# Side-chain substitutions in a minibinder against a RelE/ParE family toxin

The target was a type II toxin-antitoxin system RelE/ParE family toxin: MEQSARKIELVFYRTLAGNEPVRDWLAGLPIENRRIVGQDLQRVQYRWSVGMPLVRPMGKGLFEVRTDLPDKTIARVLFCFHDGELYALHGFIKKSPKTPEPDLKLARERKKEVEHG

The starting binder was a 93-residue helical miniprotein: HILSEEELPRVTLNVGVEFLAQLGDAFMEEFGDVDDYDEQRALWKELANGTIGIIEEPENVAELAAARTEEDVRRYFRKIKRKALRELRRIAQ

Predicted complex (target, then binder):
């Protein structure tokens, strides 16, 4: 029986201009794909002990959720935890098995912004 | 300091996230250069499931349920971390 913490709030990274690129990226996915990605993010929110196998560490507190989609594409959401909240930093579609360095660099930059205010 | 009923879950979450980040860093130190993403992910899942199994042992469930201070919670996670790092070493062999 779990004594897990309550649902972790999901916060979308917000640019200085007030845009939320991950939220916009999700909204641009076909509706079936969006639903599946959202379900995986929700699992991480509810119980990190249940979500722990679903995430993949990328080092330095960065994590990835990979969603295999019915159209044979792979959605990836990079995120971190900050102040008890789950921050979605970057979402992208990639068929290659390895997370590309530009996507990692972008997520790391956004993580620093979230941590430093 | 004895944590309130509202504070204890929040402190437990914060310390647990620290533990998760530390375990993730240790995992990447061991397996970060594995090129096959599916292989690396499977190794992480093995560690994660082993760690969940450790957390769910009755002794450990009871210890967390008895925690009242941040120090109690941190002591609990230090024990879980020690056991999880042992599991990581086993997987790496």
């Amino acid at each position: 029986m779990e004594q897990s913490a309550r649902k972790i709030e999901l916060v979308f990274y917000r640019t200085l201009a007030g845009n939320e690129p991950v939220r916009d990226w999700l909204a641009g996915l076909p509706i079936e794909n969006r639903r599946i990605v959202g379900q995986d993010l929700q699992r991480v929110q509810y119980r990190w002990s249940v979500g722990m196998p679903l995430v993949r560490p990328m080092g330095k507190g960065l994590f990835e959720v990979r969603t295999d989609l019915p159209d044979k594409t792979i959605a990836r959401v990079l995120f971190c935890f900050h102040d008890g909240e789950l921050y979605a930093l970057h979402g992208f579609i990639k068929k290659s098995p390895k997370t590309p360095e530009p996507d990692l660099k972008l997520a790391r930059e956004r993580k620093k912004e979230v941590e430093h205010g | 300091h004895i944590l309130s009923e509202e504070e204890l879950p929040r402190v437990t979450l914060n310390v647990g996230v620290e533990f998760l980040a530390q375990l993730g860093d240790a995992f990447m130190e061991e397996f970060g250069d594995v090129d096959d993403y599916d292989e690396q992910r499977a190794l992480w899942k093995e560690l994660a499931n082993g760690t969940i199994g450790i957390i769910e042992e009755p002794e450990n469930v009871a210890e967390l349920a008895a925690a009242r201070t941040e120090e109690d919670v941190r002591r609990y996670f230090r024990k879980i971390k020690r056991k999880a790092l042992r599991e990581l070493r086993r997987i790496a062999q």

The target's site combined a nonpolar surface (Trp48, Met52, Pro53, Pro57, Phe63 and Phe81), a loop containing Lys60 and Gly61, and a basic region around Arg56, Arg66 and Lys98. The binder met it mainly through helices 1 and 2.

All structures and binding effects here were computed, so read them as predictions rather than measurements. Each design was compared with the working design, meaning the best up to that point, and every substitution was in the binder.

## p.Gly24Ser and p.Gln40Ala

Predicted affinity fell with p.Gly24Ser and p.Gln40Ala together. Gly24 in helix 1 had grazed target Pro57, while Gln40 in helix 2 had hydrogen-bonded to target Arg56. The variant could not be placed reliably, so crowding at 24 and the missing amide at 40 were both possible causes.

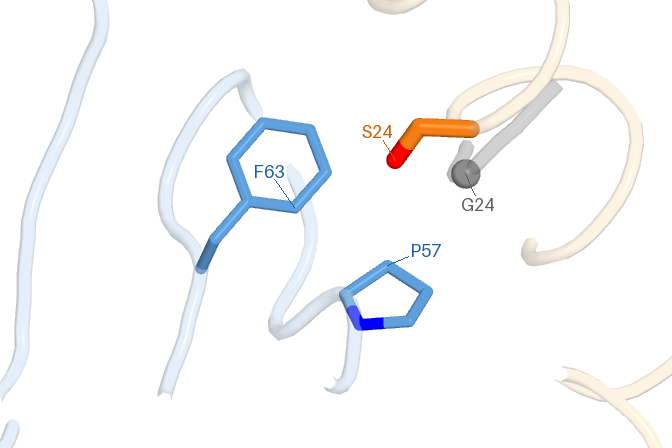
The p.Gly24Ser site, with the old residue gray, the new one orange, and target Pro57 and Phe63 blue. Throughout, dashed lines are the polar contacts of just the one model drawn; only those that persist from model to model count as bonds in the text.

## p.Leu20Ala

The p.Leu20Ala substitution left predicted affinity about the same and was not kept. Leucine in helix 1 had rested against target Trp48, Met52 and Phe63, whereas alanine reached only Trp48. Binder Thr51 and Phe77 also lost their packing. New contacts from binder Asp25 to target Gly61 and binder Met28 to target Gly59 may have compensated.

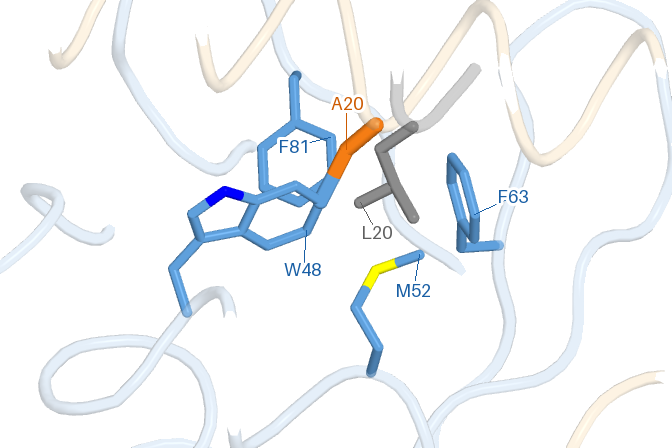
Close-up of p.Leu20Ala with target Trp48, Met52, Phe63 and Phe81.

## p.Gly16Pro and p.Asp25Pro

Combining p.Gly16Pro with p.Asp25Pro was computed to be unfavorable. Gly16 had lain at the edge of target Trp48, and Asp25 had hydrogen-bonded to the backbone of target Lys60. No dependable complex emerged. Proline lacks the backbone NH that a helix uses, so either substitution could have distorted helix 1.

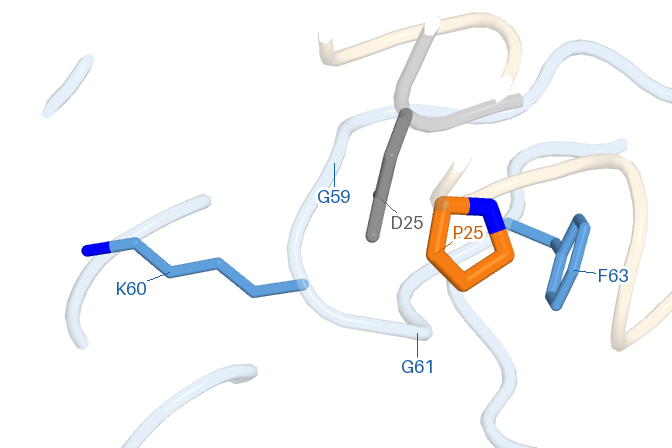
View of p.Asp25Pro beside target Gly59, Lys60 and Gly61.

## p.Gly24Val

On its own, p.Gly24Val produced a predicted loss. Glycine had only brushed target Pro57, and valine left the binding arrangement uncertain. A branched side chain may have been too bulky where helix 1 approached the target.

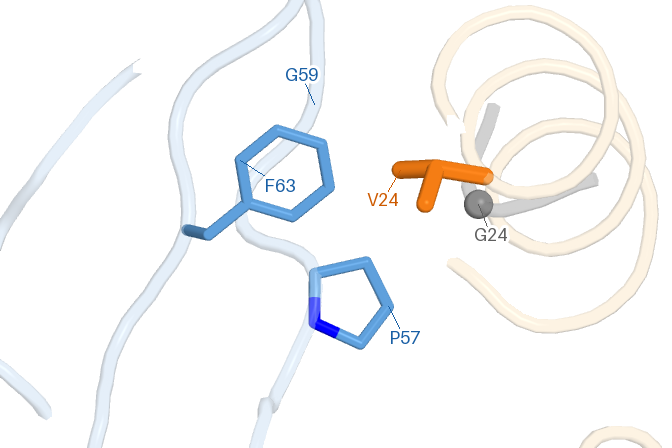
The p.Gly24Val site with target Pro57, Gly59 and Phe63.

## p.Leu13Trp

The computed effect of p.Leu13Trp was roughly neutral. Leu13 in helix 1 had packed against target Ile8, and tryptophan extended this to Arg47 and Trp48. The wider contact brought no clear benefit, so leucine stayed.

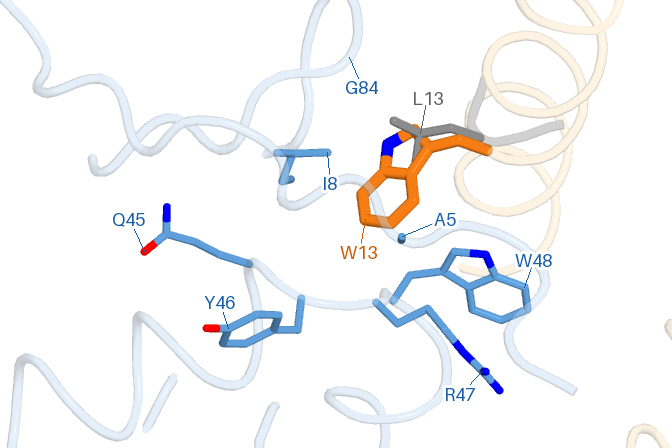
Close-up of p.Leu13Trp near target Ile8, Arg47 and Trp48.

## p.Leu13Tyr

Predicted affinity was essentially unchanged by p.Leu13Tyr. Tyrosine kept the contact with target Ile8 and added Trp48, while binder Ile52 lost touch with target Ser49. Extra aromatic surface again seemed to offer little here, and it was not adopted.

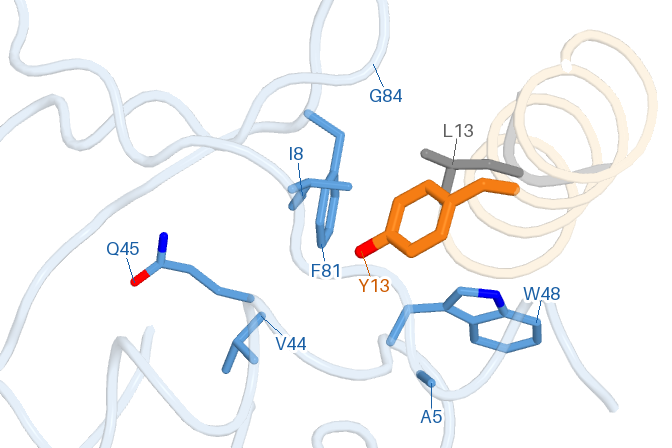
View of p.Leu13Tyr with target Ile8, Trp48 and Phe81.

## p.Asp38Leu and p.Ile52Pro

A predicted loss followed p.Asp38Leu with p.Ile52Pro. In helix 2, Asp38 had formed a salt bridge with target Arg66, and Ile52 had lain against target Ser49 and Pro53. The variant had no trustworthy docked structure, leaving the lost charge and helix disruption as possible explanations. The starting sequence remained the working design.

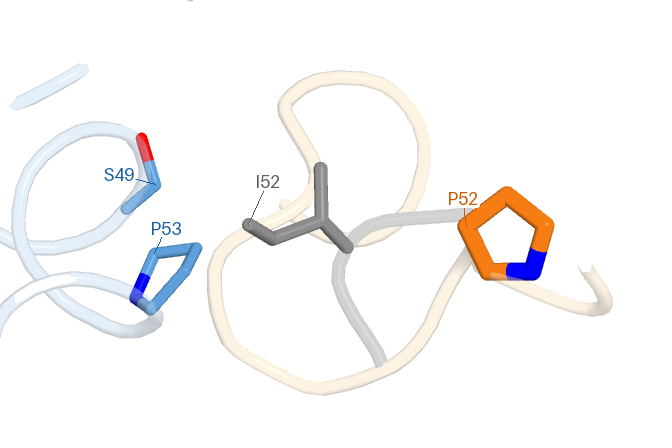
The p.Ile52Pro site, overlaid on the earlier design's pose, with target Ser49 and Pro53.

## p.Tyr37Glu

Predicted affinity rose sharply with p.Tyr37Glu. Tyrosine in helix 2 had leaned on target Arg66 and Pro97. Glutamate instead packed against target Arg56 and formed salt bridges with Arg56, Arg66, Arg76 and Lys94. That concentration of positive charge probably outweighed repulsion from nearby target Glu64.

In helix 1, binder Asp25 added packing against target Lys60 and a hydrogen bond to the Gly61 backbone, while binder Met28 reached target Gly59. This became the working design.

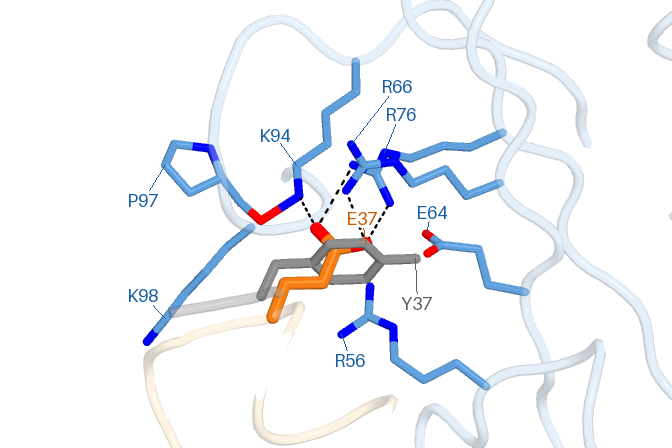
Close-up of p.Tyr37Glu among target Arg56, Glu64, Arg66, Arg76 and Lys94.

## p.Val17Met and p.Asp25Arg

Together, p.Val17Met and p.Asp25Arg were computed to be strongly unfavorable. Both sat in helix 1. Methionine kept valine's contact with target Phe81 and added Ile8 and Gly84, but arginine held no stable contact where Asp25 had bonded to the target's Lys60 and Gly61 backbone. Arginine cannot replace a carboxylate as a hydrogen-bond acceptor, making it the likelier cause, although neither substitution was tested alone.

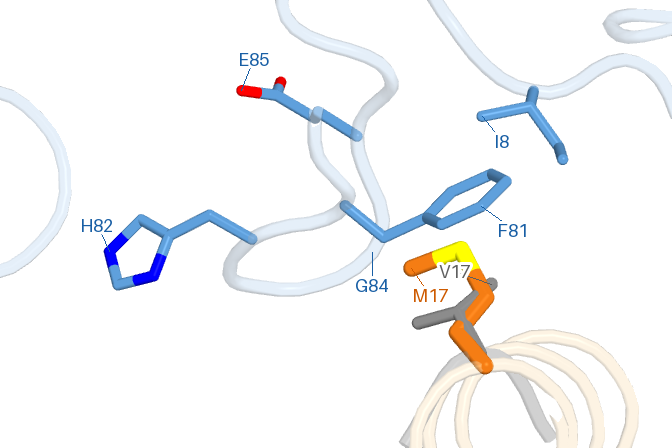
The p.Val17Met site with target Ile8, Phe81 and Gly84.

## p.Gly24Ser

Applied alone to the Glu37 working design, p.Gly24Ser gave a large predicted loss. Where glycine had skimmed target Pro57, serine pressed against Phe63, and binder Asp25 stopped packing against target Lys60. As with valine, the likely problem was space: even a small side chain may have shifted helix 1.

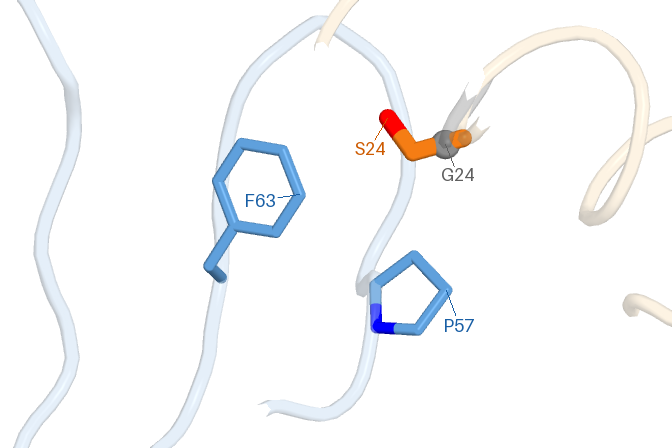
View of p.Gly24Ser beside target Pro57 and Phe63.

## p.Glu37Lys

With p.Glu37Lys, predicted affinity fell steeply. Glutamate's salt bridges disappeared, and lysine found no lasting partner, consistent with repulsion from the basic region. Binder Asp38 also lost its bridge to target Arg66. Packing shifted elsewhere, with gains at binder Val17 and Trp44 and losses at Leu13 and Leu20. Glu37 stayed.

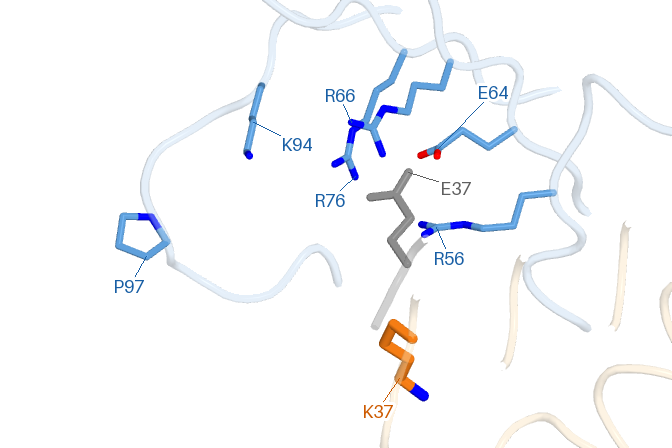
Close-up of p.Glu37Lys with target Arg56, Arg66, Arg76 and Lys94.

## p.Lys45Arg

Little changed in predicted affinity with p.Lys45Arg. Both side chains lay against target Pro53 from helix 2, presumably using their similar aliphatic stems. The working design kept lysine.

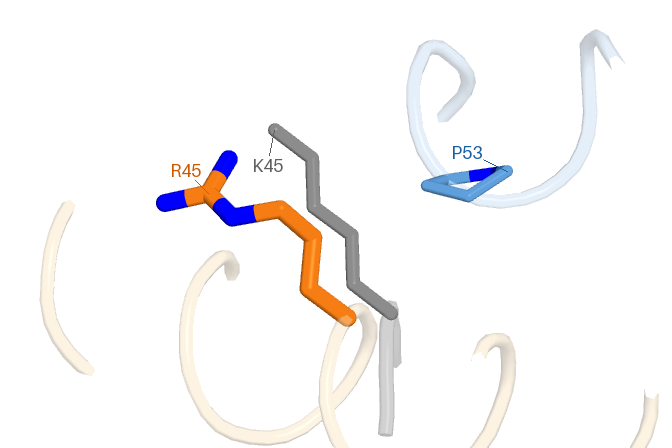
The p.Lys45Arg site beside target Pro53.

## p.Gly24Asp and p.Gln40Asn

The pairing of p.Gly24Asp and p.Gln40Asn was computed to be highly unfavorable. No reliable bound arrangement was obtained. Aspartate added bulk and charge where glycine had approached target Pro57, and asparagine may have been too short to keep glutamine's hydrogen bond to target Arg56. The single substitutions at 24 suggested that this position could account for the loss, leaving the role of 40 unresolved.

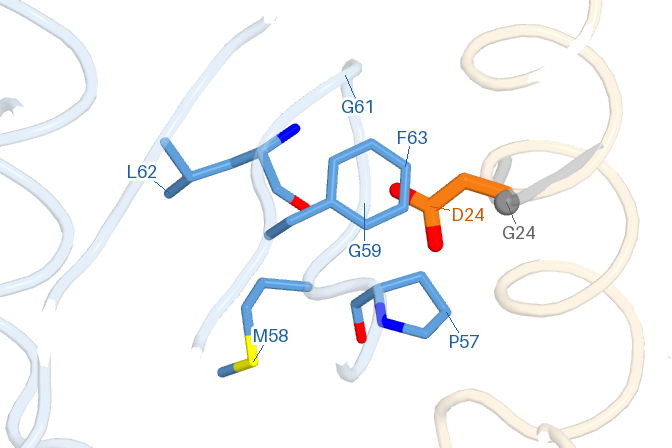
The p.Gly24Asp site, superimposed on the earlier design's pose, with target Pro57, Gly59 and Phe63.

## p.Val17Leu

A predicted gain came from p.Val17Leu. Valine in helix 1 had packed only against target Phe81, while leucine also reached Ile8, Trp48 and Gly84. Its extra length probably filled this largely nonpolar corner better. Methionine had also extended the contacts here, but any benefit could have been masked by the accompanying Arg25. Leu17 joined Glu37 in the working design.

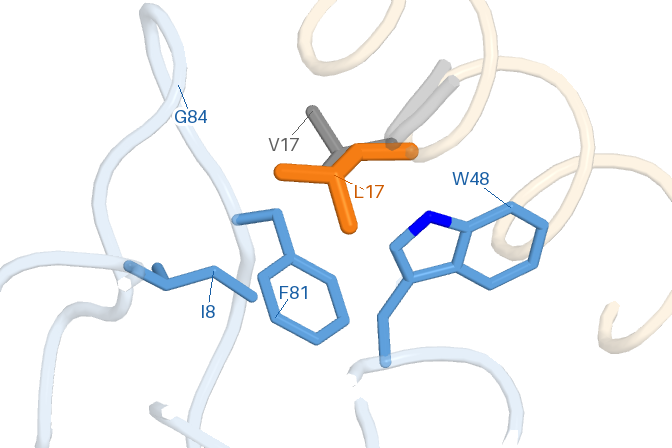
View of p.Val17Leu with target Ile8, Trp48, Phe81 and Gly84.

## p.Ala21Val and p.Asn49Tyr

The design carrying p.Ala21Val and p.Asn49Tyr was computed to be favorable. In helix 1, alanine had hardly reached target Gly61 and Phe63, whereas valine settled against Phe63. In helix 2, tyrosine turned asparagine's marginal contact with target Pro53 into packing, a common arrangement for aromatic and proline rings. Either or both may have helped, despite the loss of binder Glu37's bridge to target Lys94. Both were carried forward.

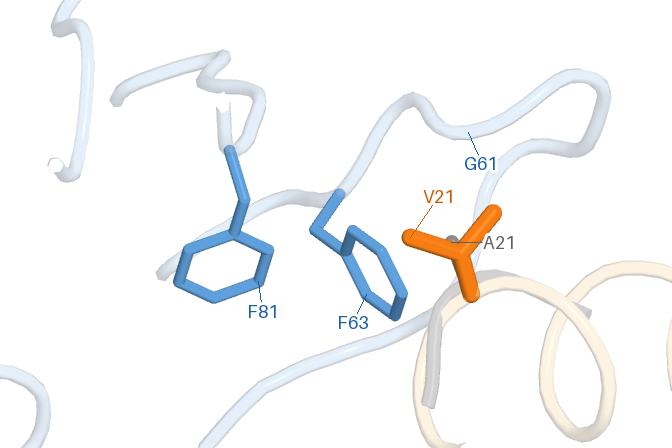
Close-up of p.Ala21Val near target Gly61, Phe63 and Phe81.

## p.Leu13Phe and p.Asp38Gln

Predicted affinity fell a long way with p.Leu13Phe and p.Asp38Gln. Leu13 by now made only glancing contacts, and phenylalanine packed against target Ile8 and Trp48. Neutral glutamine gave up Asp38's salt bridge to target Arg66 without a steady replacement. Because earlier aromatics at 13 had made little difference, the lost charge was the more plausible cause, though it was not isolated.

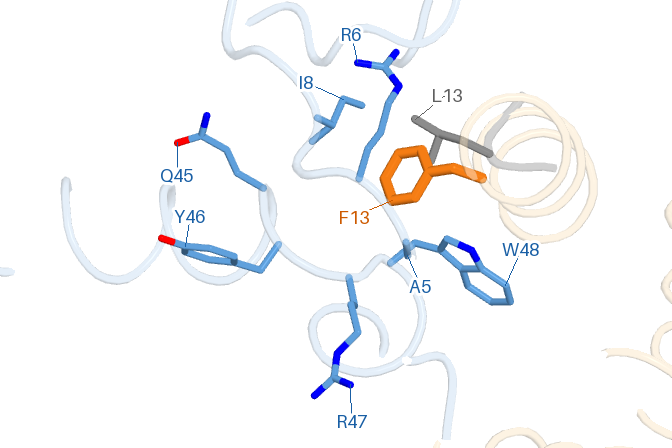
The p.Leu13Phe site with target Arg6, Ile8 and Trp48.

## p.Trp44Met

The p.Trp44Met substitution brought a large predicted loss. From helix 2, tryptophan had packed against target Met52 and Pro57 and hydrogen-bonded to the backbone at Met52 and Val55. Methionine retained only Pro57, and binder Asp25, Thr51 and Phe77 also lost packing. The indole's combination of a broad ring and an NH donor probably mattered, since methionine's side chain offers neither.

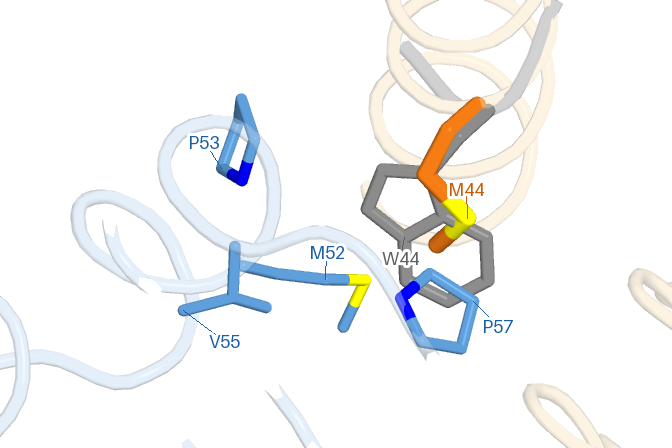
View of p.Trp44Met with target Met52, Pro53, Val55 and Pro57.

## The resulting sequence

The best design overall carried p.Val17Leu, p.Ala21Val, p.Tyr37Glu and p.Asn49Tyr. Its predicted binding was far better than that of the start, and its interface was modeled with confidence.

Its sequence was: HILSEEELPRVTLNVGLEFLVQLGDAFMEEFGDVDDEDEQRALWKELAYGTIGIIEEPENVAELAAARTEEDVRRYFRKIKRKALRELRRIAQ

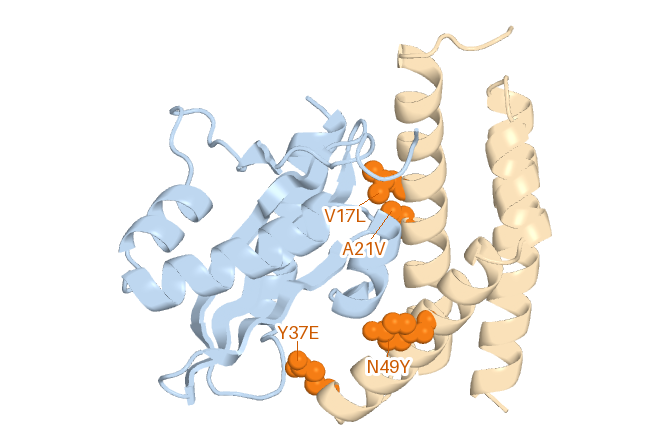
The whole final complex, with the target pale blue, the binder pale orange, and side chains that differ from the start as orange spheres.

## What this target wants from a binder

The predictions favored acidic binder residues facing the target's basic region. Glu37, near target Arg56, Arg66 and Arg76, was the clearest case. They also supported keeping binder Asp38 opposite target Arg66 and binder Asp25 against the target's Lys60–Gly61 backbone, although that evidence came from paired substitutions.

On the nonpolar surface, they favored binder Trp44 for packing and backbone hydrogen bonding, Leu17 for reach, and Val21 with Tyr49 as a pair against target Phe63 and Pro53. Binder position 24 did best as glycine, apparently because there was little room. Aromatics at 13, alanine at 20 and arginine at 45 were about neutral when tried singly, so a change in contacts did not always change predicted affinity.

The predictions argued against lysine at binder position 37, methionine at 44 and every side chain tried at 24. Less directly, they also disfavored prolines in the interface helices and removing the carboxylates at 25 and 38.